# Mutating a minibinder against uridine phosphorylase

Our target was uridine phosphorylase from Actinomycetes, an enzyme that cleaves uridine into uracil and ribose 1-phosphate.

Target sequence: MDDRPGLPLEEFDGHEEGMLQPRPLVVEGTFPPAAVVCFFAEAARELQDAGGLVRIGQFSDEMGGRPIYATPDRAVAVFHPGVGGPLSAHSLEQAIASGARRFIAVGGAGSLVESFGQGDVMVVETAVRDEGTSFHYLPPSRVVHFDTAETQRLTAGLAALGVPSSLGTTWTTDADFRETRTRIERRRAEGCVAVEMEAASLAAVSRFHGVQHGHLLYSGDSLHGPEWTERSWTTSTRRAQLLEAGITLSRA

The site was a largely helical patch, formed by a mid-chain helix and the C-terminal end of the sequence. Facing it was a helical minibinder of 86 residues.

Starting binder: SEKEEIKKLFKEIAKNYKELGKKDPKLFRRRMEKIMKKHPDLLEVQIVAYAALGYVALEKGKEEESKELFKKVDKLLEELAKAKAQ

Backbone model:
Amino acid sequence: MDDRPGLPLEEFDGHEEGMLQPRPLVVEGTFPPAAVVCFFAEAARELQDAGGLVRIGQFSDEMGGRPIYATPDRAVAVFHPGVGGPLSAHSLEQAIASGARRFIAVGGAGSLVESFGQGDVMVVETAVRDEGTSFHYLPPSRVVHFDTAETQRLTAGLAALGVPSSLGTTWTTDADFRETRTRIERRRAEGCVAVEMEAASLAAVSRFHGVQHGHLLYSGDSLHGPEWTERSWTTSTRRAQLLEAGITLSRA
Amino acid sequence: SEKEEIKKLFKEIAKNYKELGKKDPKLFRRRMEKIMKKHPDLLEVQIVAYAALGYVALEKGKEEESKELFKKVDKLLEELAKAKAQ
Repeated sequence: MDDRPGLPLEEFDGHEEGMLQPRPLVVEGTFPPAAVVCFFAEAARELQDAGGLVRIGQFSDEMGGRPIYATPDRAVAVFHPGVGGPLSAHSLEQAIASGARRFIAVGGAGSLVESFGQGDVMVVETAVRDEGTSFHYLPPSRVVHFDTAETQRLTAGLAALGVPSSLGTTWTTDADFRETRTRIERRRAEGCVAVEMEAASLAAVSRFHGVQHGHLLYSGDSLHGPEWTERSWTTSTRRAQLLEAGITLSRA
Repeated sequence: SEKEEIKKLFKEIAKNYKELGKKDPKLFRRRMEKIMKKHPDLLEVQIVAYAALGYVALEKGKEEESKELFKKVDKLLEELAKAKAQ
């Protein structure tokens, strides 16, 4: 057997610090101790416009400023971490450096199976690591497992809030345009019900730093009036509902 | 079926949380206690009722009460896992 390292991604060295360290984000006041990592930028903006969030700062990166919000009592931050493993991990690193220790991500996913249908919500239990970022934070392995206690607490909390959910496995990919029929069938065969671009990366960063991370996905859909949304369309969207649930769940 | 009963009770808990959690937390607690007493064998229902009570306590700033309630949630989740492993 050749005992040389195979790929650079296999050279995990988590005991050693990077030469560059993340700096705290510049925000008004103290950064909240918990955050919702929200992939629904429009829902966050609408909640801010309605008075449910206040803007406290922004990220500075190559993609321009992305707003950082907080609840008015400053208990929970809300921000979009950027799309994809590298940018979302970078943003999470900065939030951790700012003092946040609990993160609930809320985002959409592509459905790989009929049982994860339009508008269904999943609490991520396992993510298949088909991306590069997580390998810099955790030793090589096929999957990352989410903390069981946290996933079970999120499932119970969602039920208490009237949001049905299930536990599931997602496929985290770096290349959405390379989701070929053969790759989809292989991921289905190992139990993946969803595909997205960040879950494994965020889980790995969170594990590396010893912070809590949960991840809520929904199978994207046009908004259709469940009876709880028929009277208040500004707060009735499925994306808005999941953001608000994430905020409530973050406070526990 | 038991599965259908649990789903119905989850909807009842969530409806009461939305309608009463902020407005009348004492009545909310009484209704959760009634549900839990009526269904002592349904661990899933116990867990969700305690979680809802925990979120109400958090919203009212009762941090120690909230910690106690989520501690019960954690304990019951462990019991549920053991029961399913049999």

The target offered a run of small or nonpolar residues, Ala156, Gly157, Ala159, Ala160 and Leu161, with polar Gln152 and Arg153 to one side and Thr248, Leu249, Arg251 and Ala252 nearby. The binder met them with Phe10 and Tyr17 from helix 1, Val48, Tyr55 and Leu58 from helix 3, and Phe70, Asp74 and Leu77 from helix 4.

Every structure and outcome here came from a model's prediction of the interface, and none from an experiment. All mutations were in the binder, and each mutant was compared with the reference, meaning the best design up to that point.

## Leu58 to Ile

With Leu58 changed to Ile, predicted binding was greatly improved. Both side chains lay against the target's Arg251 and Ala252, so the list of contacts did not explain the gain. Isoleucine branches closer to the backbone and may simply have fitted that surface better. This mutant became the reference.

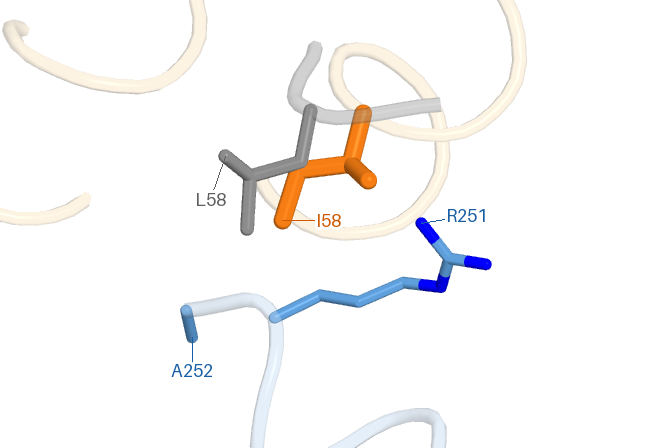
Leu58 to Ile beside target Arg251 and Ala252, with the old side chain in gray, the new one in orange and target residues in blue. Here and below, any dashes link polar atoms that lie close in one sampled model; a bond that most other predictions lack is treated as absent in the text.

## Ala52 to Leu and Tyr55 to His

Changing Ala52 to Leu together with Tyr55 to His came out far behind in the prediction, and the model could not place the binder reliably. Ala52 had only grazed the target's Ala160, while Tyr55 had spanned Gly157, Thr248, Leu249 and Ala252. Crowding by leucine or the smaller, more polar histidine ring could have been responsible.

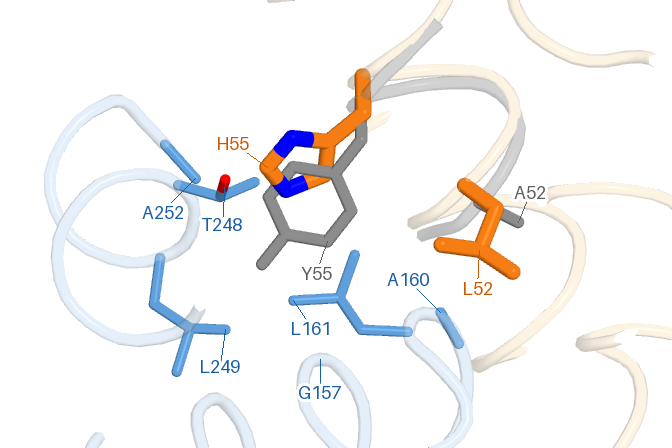
Ala52 to Leu and Tyr55 to His, overlaid on the reference pose, near target Gly157, Ala160, Leu161, Thr248, Leu249 and Ala252.

## Phe10 to Met and Phe70 to Tyr

Phe10 to Met, paired with Phe70 to Tyr, was predicted to be strongly deleterious. The two rings had rested on the target's Ala159 and Ala252, respectively, and the mutant had no dependable pose. One change gave up a rigid ring and the other added a hydroxyl by a nonpolar contact, but their effects could not be separated.

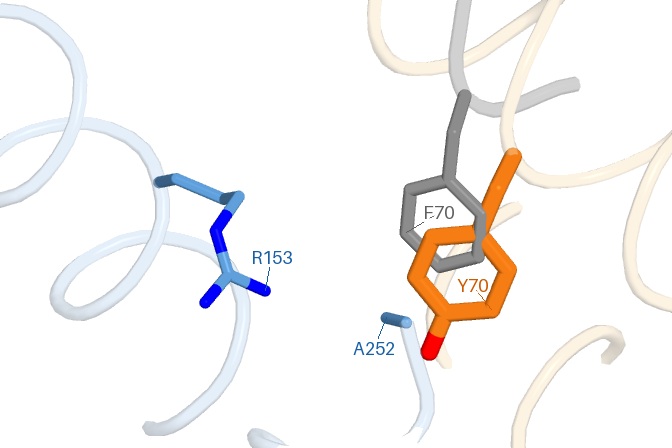
Phe70 to Tyr, with target Arg153 and Ala252.

## Ala52 to Met

When Ala52 alone became Met, the modelled interaction got much weaker. The light touch on the target's Ala160 gave way to an uncertain placement of the whole binder. Methionine is flexible as well as nonpolar, so the result suggested little spare room on this part of helix 3.

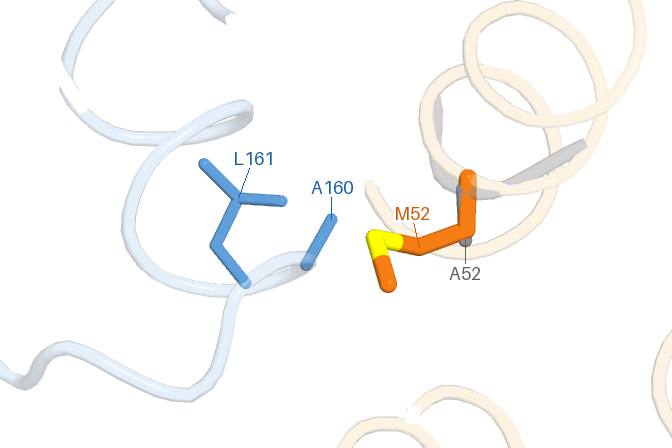
Ala52 to Met, overlaid on the reference pose, beside target Ala160 and Leu161.

## Leu77 to Gln

Leu77 to Gln left predicted binding sharply reduced. Leucine had packed against the target's Gln152 and Arg153, whereas the mutant yielded no trustworthy complex. Those target residues have polar tips but hydrocarbon stems, and the stems probably suited a nonpolar neighbor better than an amide.

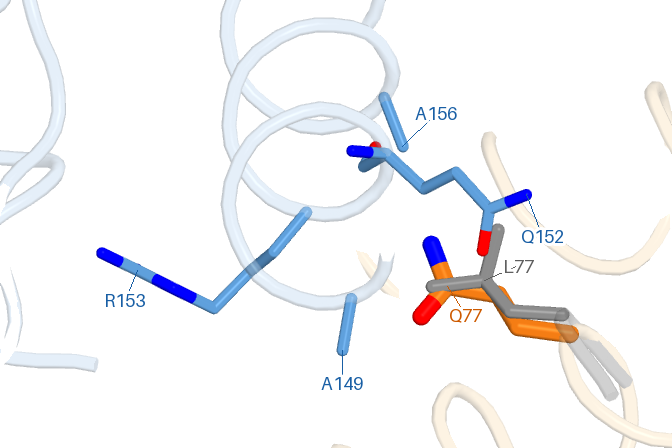
Leu77 to Gln among target Ala149, Gln152, Arg153 and Ala156.

## Tyr17 to Leu

Predicted binding was far weaker after Tyr17 became Leu. The ring had leaned on the target's Leu161, but leucine only brushed Ala160 and Leu161, and the binder shifted position. Being hydrophobic was apparently not enough here, perhaps because the contact needed the reach and flat face of a ring.

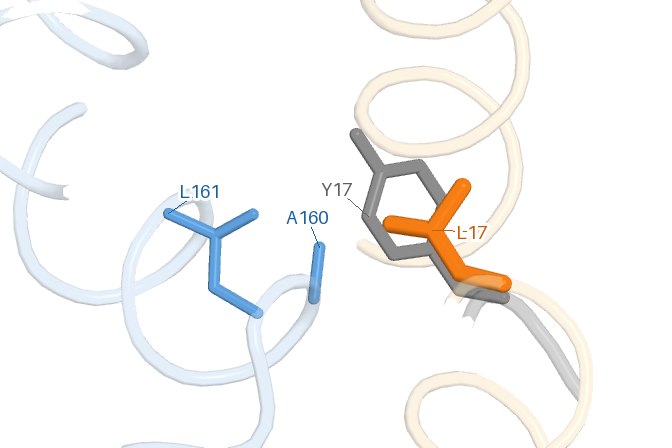
Tyr17 to Leu next to target Ala160 and Leu161.

## Tyr55 to His and Ile58 to Trp

The mutant combining Tyr55 to His with Ile58 to Trp fell well behind in the prediction. These helix 3 neighbors had together covered the target's Gly157 and C-terminal residues, and afterwards the model settled on no clear arrangement. Histidine may have covered too little, or tryptophan may have been too bulky beside Arg251 and Ala252.

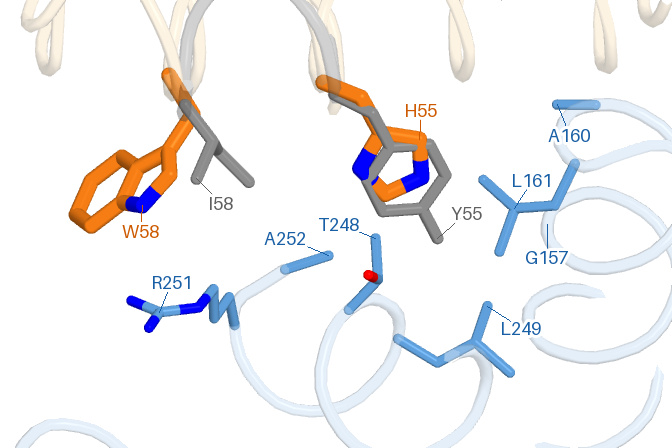
Tyr55 to His and Ile58 to Trp, overlaid on the reference pose, with target Gly157, Ala160, Leu161, Thr248, Leu249, Arg251 and Ala252.

## Tyr17 to Arg and Tyr55 to Lys

Replacing Tyr17 with Arg and Tyr55 with Lys made the modelled interaction much weaker, with no reliable pose. The tyrosines had covered uncharged target surface, including Leu161 and Leu249. Flexible, positively charged chains would likely pay to shed water there and find no acidic partner, though neither mutation could be blamed individually.

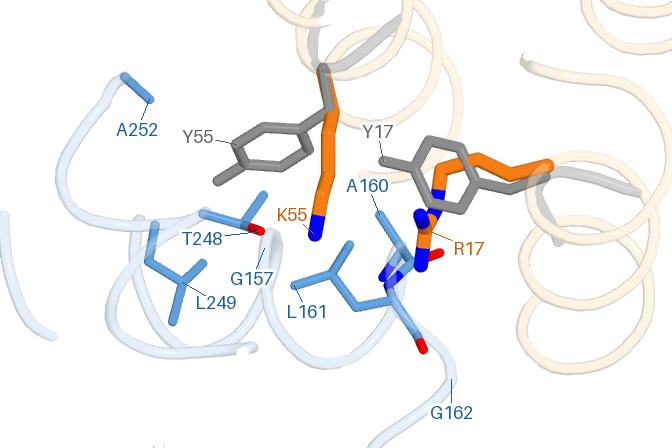
Tyr17 to Arg and Tyr55 to Lys, overlaid on the reference pose, near target Gly157, Ala160, Leu161, Gly162, Thr248, Leu249 and Ala252.

## Ala52 to Ser

Ala52 to Ser was predicted to be highly deleterious. Alanine's faint contact with the target's Ala160 was again replaced by an unresolved binding mode. Serine adds only a hydroxyl, so bulk was unlikely to be the whole story. Taken with methionine, it pointed to a spot that was both tight and nonpolar.

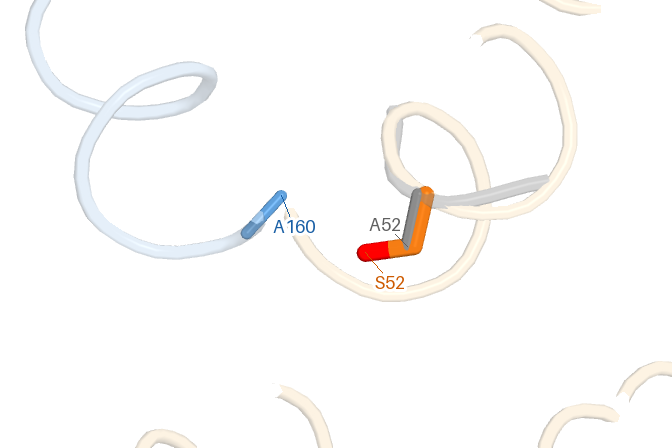
Ala52 to Ser, overlaid on the reference pose, facing target Ala160.

## Phe10 to Leu

Phe10 to Leu came out behind in the prediction. Phenylalanine had sat firmly on the target's Ala159, and leucine scarcely reached it. Because an alanine protrudes so little, the binder presumably had to supply most of the volume for this contact.

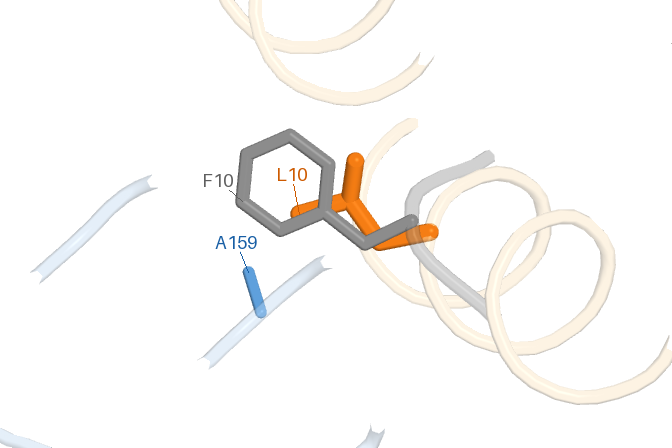
Phe10 to Leu opposite target Ala159.

## Ile58 to Arg and Phe70 to Asn

With Ile58 changed to Arg and Phe70 to Asn, predicted binding was greatly reduced. Both original residues had packed on the target's Ala252, with Ile58 also meeting Arg251, and the mutant could not be positioned with confidence. Lost nonpolar cover was one plausible cause, and repulsion between the two arginines was another.

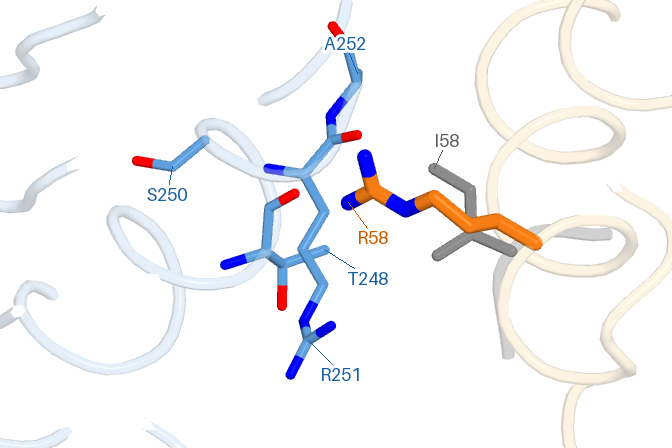
Ile58 to Arg, overlaid on the reference pose, near target Thr248, Ser250, Arg251 and Ala252.

## Lys34 to Asp and Met36 to Ile

Lys34 to Asp together with Met36 to Ile was predicted to be beneficial. Neither helix 2 position kept up any contact with the target, before or after, so the interface offered no direct explanation. The pair may have altered the binder's own packing or charge balance. Both mutations joined Ile58 in the new reference.

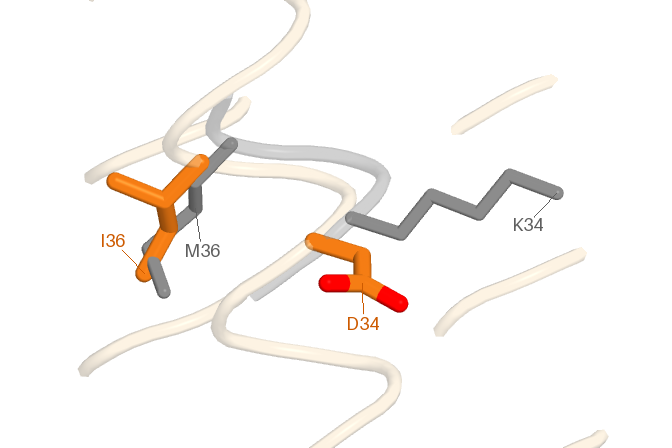
Lys34 to Asp and Met36 to Ile, with no target residue close enough to be drawn.

## Leu77 to Gln and Leu80 to Tyr

The modelled interaction got far weaker when Leu77 became Gln and Leu80 became Tyr. Leu77 had lain against the target's Gln152 and Arg153, Leu80 had made no lasting contact, and the mutant's placement was uncertain. Gln77 alone had done similar damage earlier, so it may have been sufficient here too.

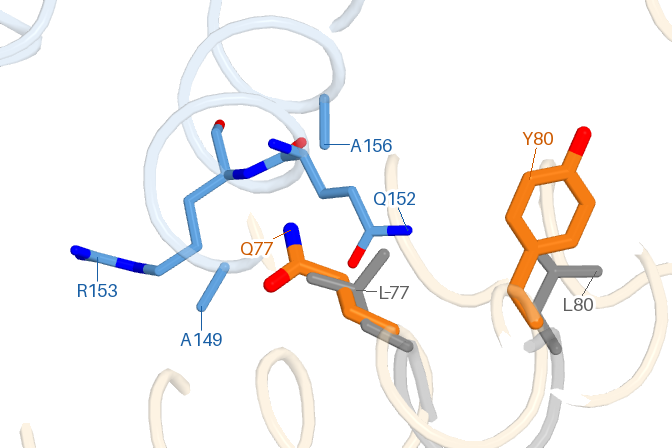
Leu77 to Gln and Leu80 to Tyr, overlaid on the reference pose, with target Ala149, Gln152, Arg153 and Ala156.

## Asp74 to Glu and Leu77 to Ile

Asp74 to Glu with Leu77 to Ile left predicted binding essentially unchanged. Glutamate did not keep aspartate's salt bridge to the target's Arg153, and the binder's Tyr55 lost touch with Gly157, but isoleucine still packed on Gln152 and Arg153. Either the lost contacts contributed little or isoleucine compensated. The reference stayed as it was.

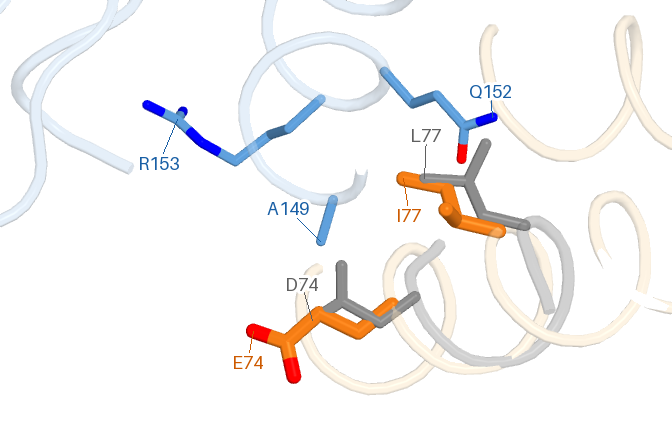
Asp74 to Glu and Leu77 to Ile beside target Ala149, Gln152 and Arg153.

## Phe10 to Ile and Ile58 to Leu

Changing Phe10 to Ile while returning Ile58 to Leu made predicted binding much weaker. Ile10 only skimmed the target's Ala159, and Leu58 held Arg251 but no longer Ala252. Both changes probably contributed, since earlier single mutants had favored the ring at position 10 and isoleucine at 58.

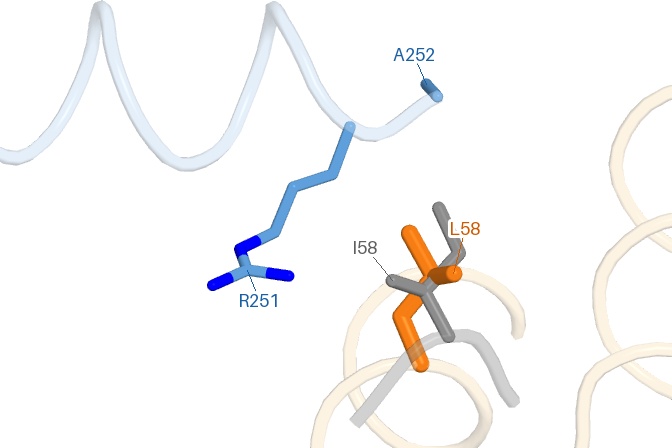
Ile58 to Leu at target Arg251 and Ala252.

## Leu77 to Gln, with Asp34 and Ile36 present

Leu77 to Gln, made alone on the updated reference, finished far behind in the prediction. This time we could see a pose: glutamine packed on the target's Gln152 and hydrogen-bonded to its backbone, but lost leucine's contact with Arg153. The new hydrogen bond apparently did not repay the lost nonpolar packing.

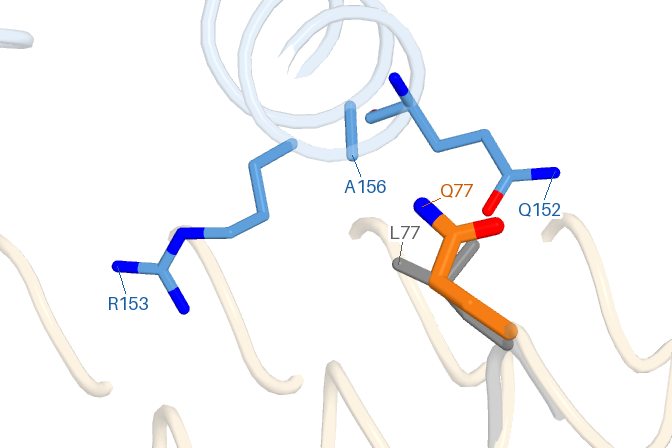
Leu77 to Gln with target Gln152, Arg153 and Ala156.

## Lys18 to Asn

For Lys18 to Asn, predicted binding was reduced. Lysine had no persistent contact with the target, while asparagine just touched Leu161, which hardly accounted for the decline. Asparagine is a poorer helix former and may have unsettled helix 1 next to Tyr17.

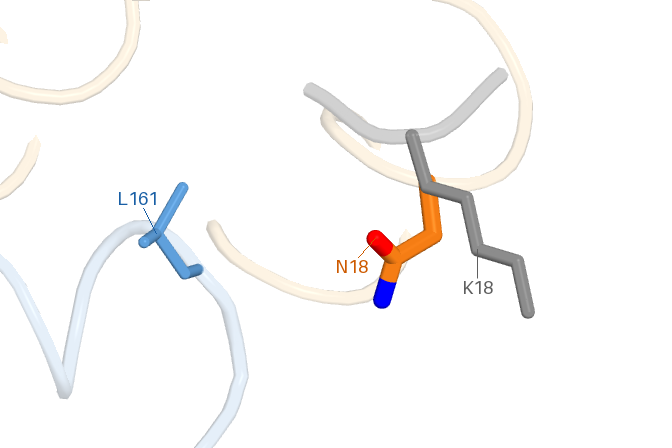
Lys18 to Asn near target Leu161.

## Ala52 to Met, with Asp34 and Ile36 present

On the updated reference, Ala52 to Met was predicted to be severely deleterious. Where alanine had sat lightly against the target's Ala160, methionine once more left the model without a convincing complex. The helix 2 mutations had evidently not relieved the likely crowding.

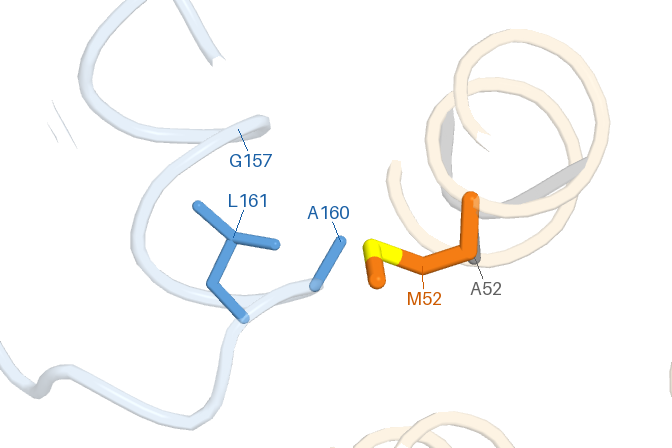
Ala52 to Met, overlaid on the reference pose, by target Gly157, Ala160 and Leu161.

## The resulting design and what the target favored

The best design carried Leu58 to Ile, Lys34 to Asp and Met36 to Ile. It came out far ahead of the starting binder in the prediction, and its interface was modelled with confidence.

Final binder: SEKEEIKKLFKEIAKNYKELGKKDPKLFRRRMEDIIKKHPDLLEVQIVAYAALGYVAIEKGKEEESKELFKKVDKLLEELAKAKAQ

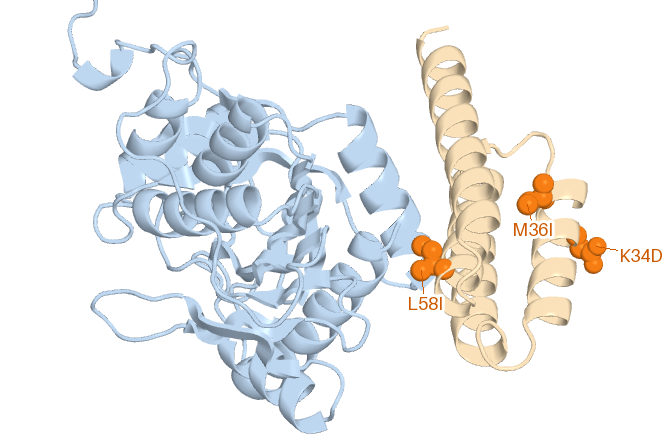
The final complex, with the target in pale blue, the binder in pale orange and the side chains that differ from the start as orange spheres.

So what did this target want? The predictions favored closely fitted nonpolar side chains. On binder helix 1, that meant aromatic rings, with Phe10 on the target's Ala159 and Tyr17 on Leu161. On helix 3, it meant a tiny Ala52 opposite Ala160 and Ile58 against Arg251 and Ala252. On helix 4, it meant Leu77, or possibly Ile, along Gln152 and Arg153.

The binder's Tyr55, bridging the target's Gly157 and C-terminal residues, and Phe70, on Ala252, also looked worth keeping, although they were only mutated in pairs. Val48 covered Ala156, Ala159 and Ala160 but was never varied. Asp74's salt bridge to Arg153 appeared dispensable, at least alongside Ile77.

The predictions argued against swapping the helix 1 rings for aliphatic chains, adding bulk or a hydroxyl at position 52, and trading nonpolar packing for polar or charged groups, even when a hydrogen bond formed. Beyond the main contacts, they favored keeping Lys18 and taking Asp34 and Ile36 together.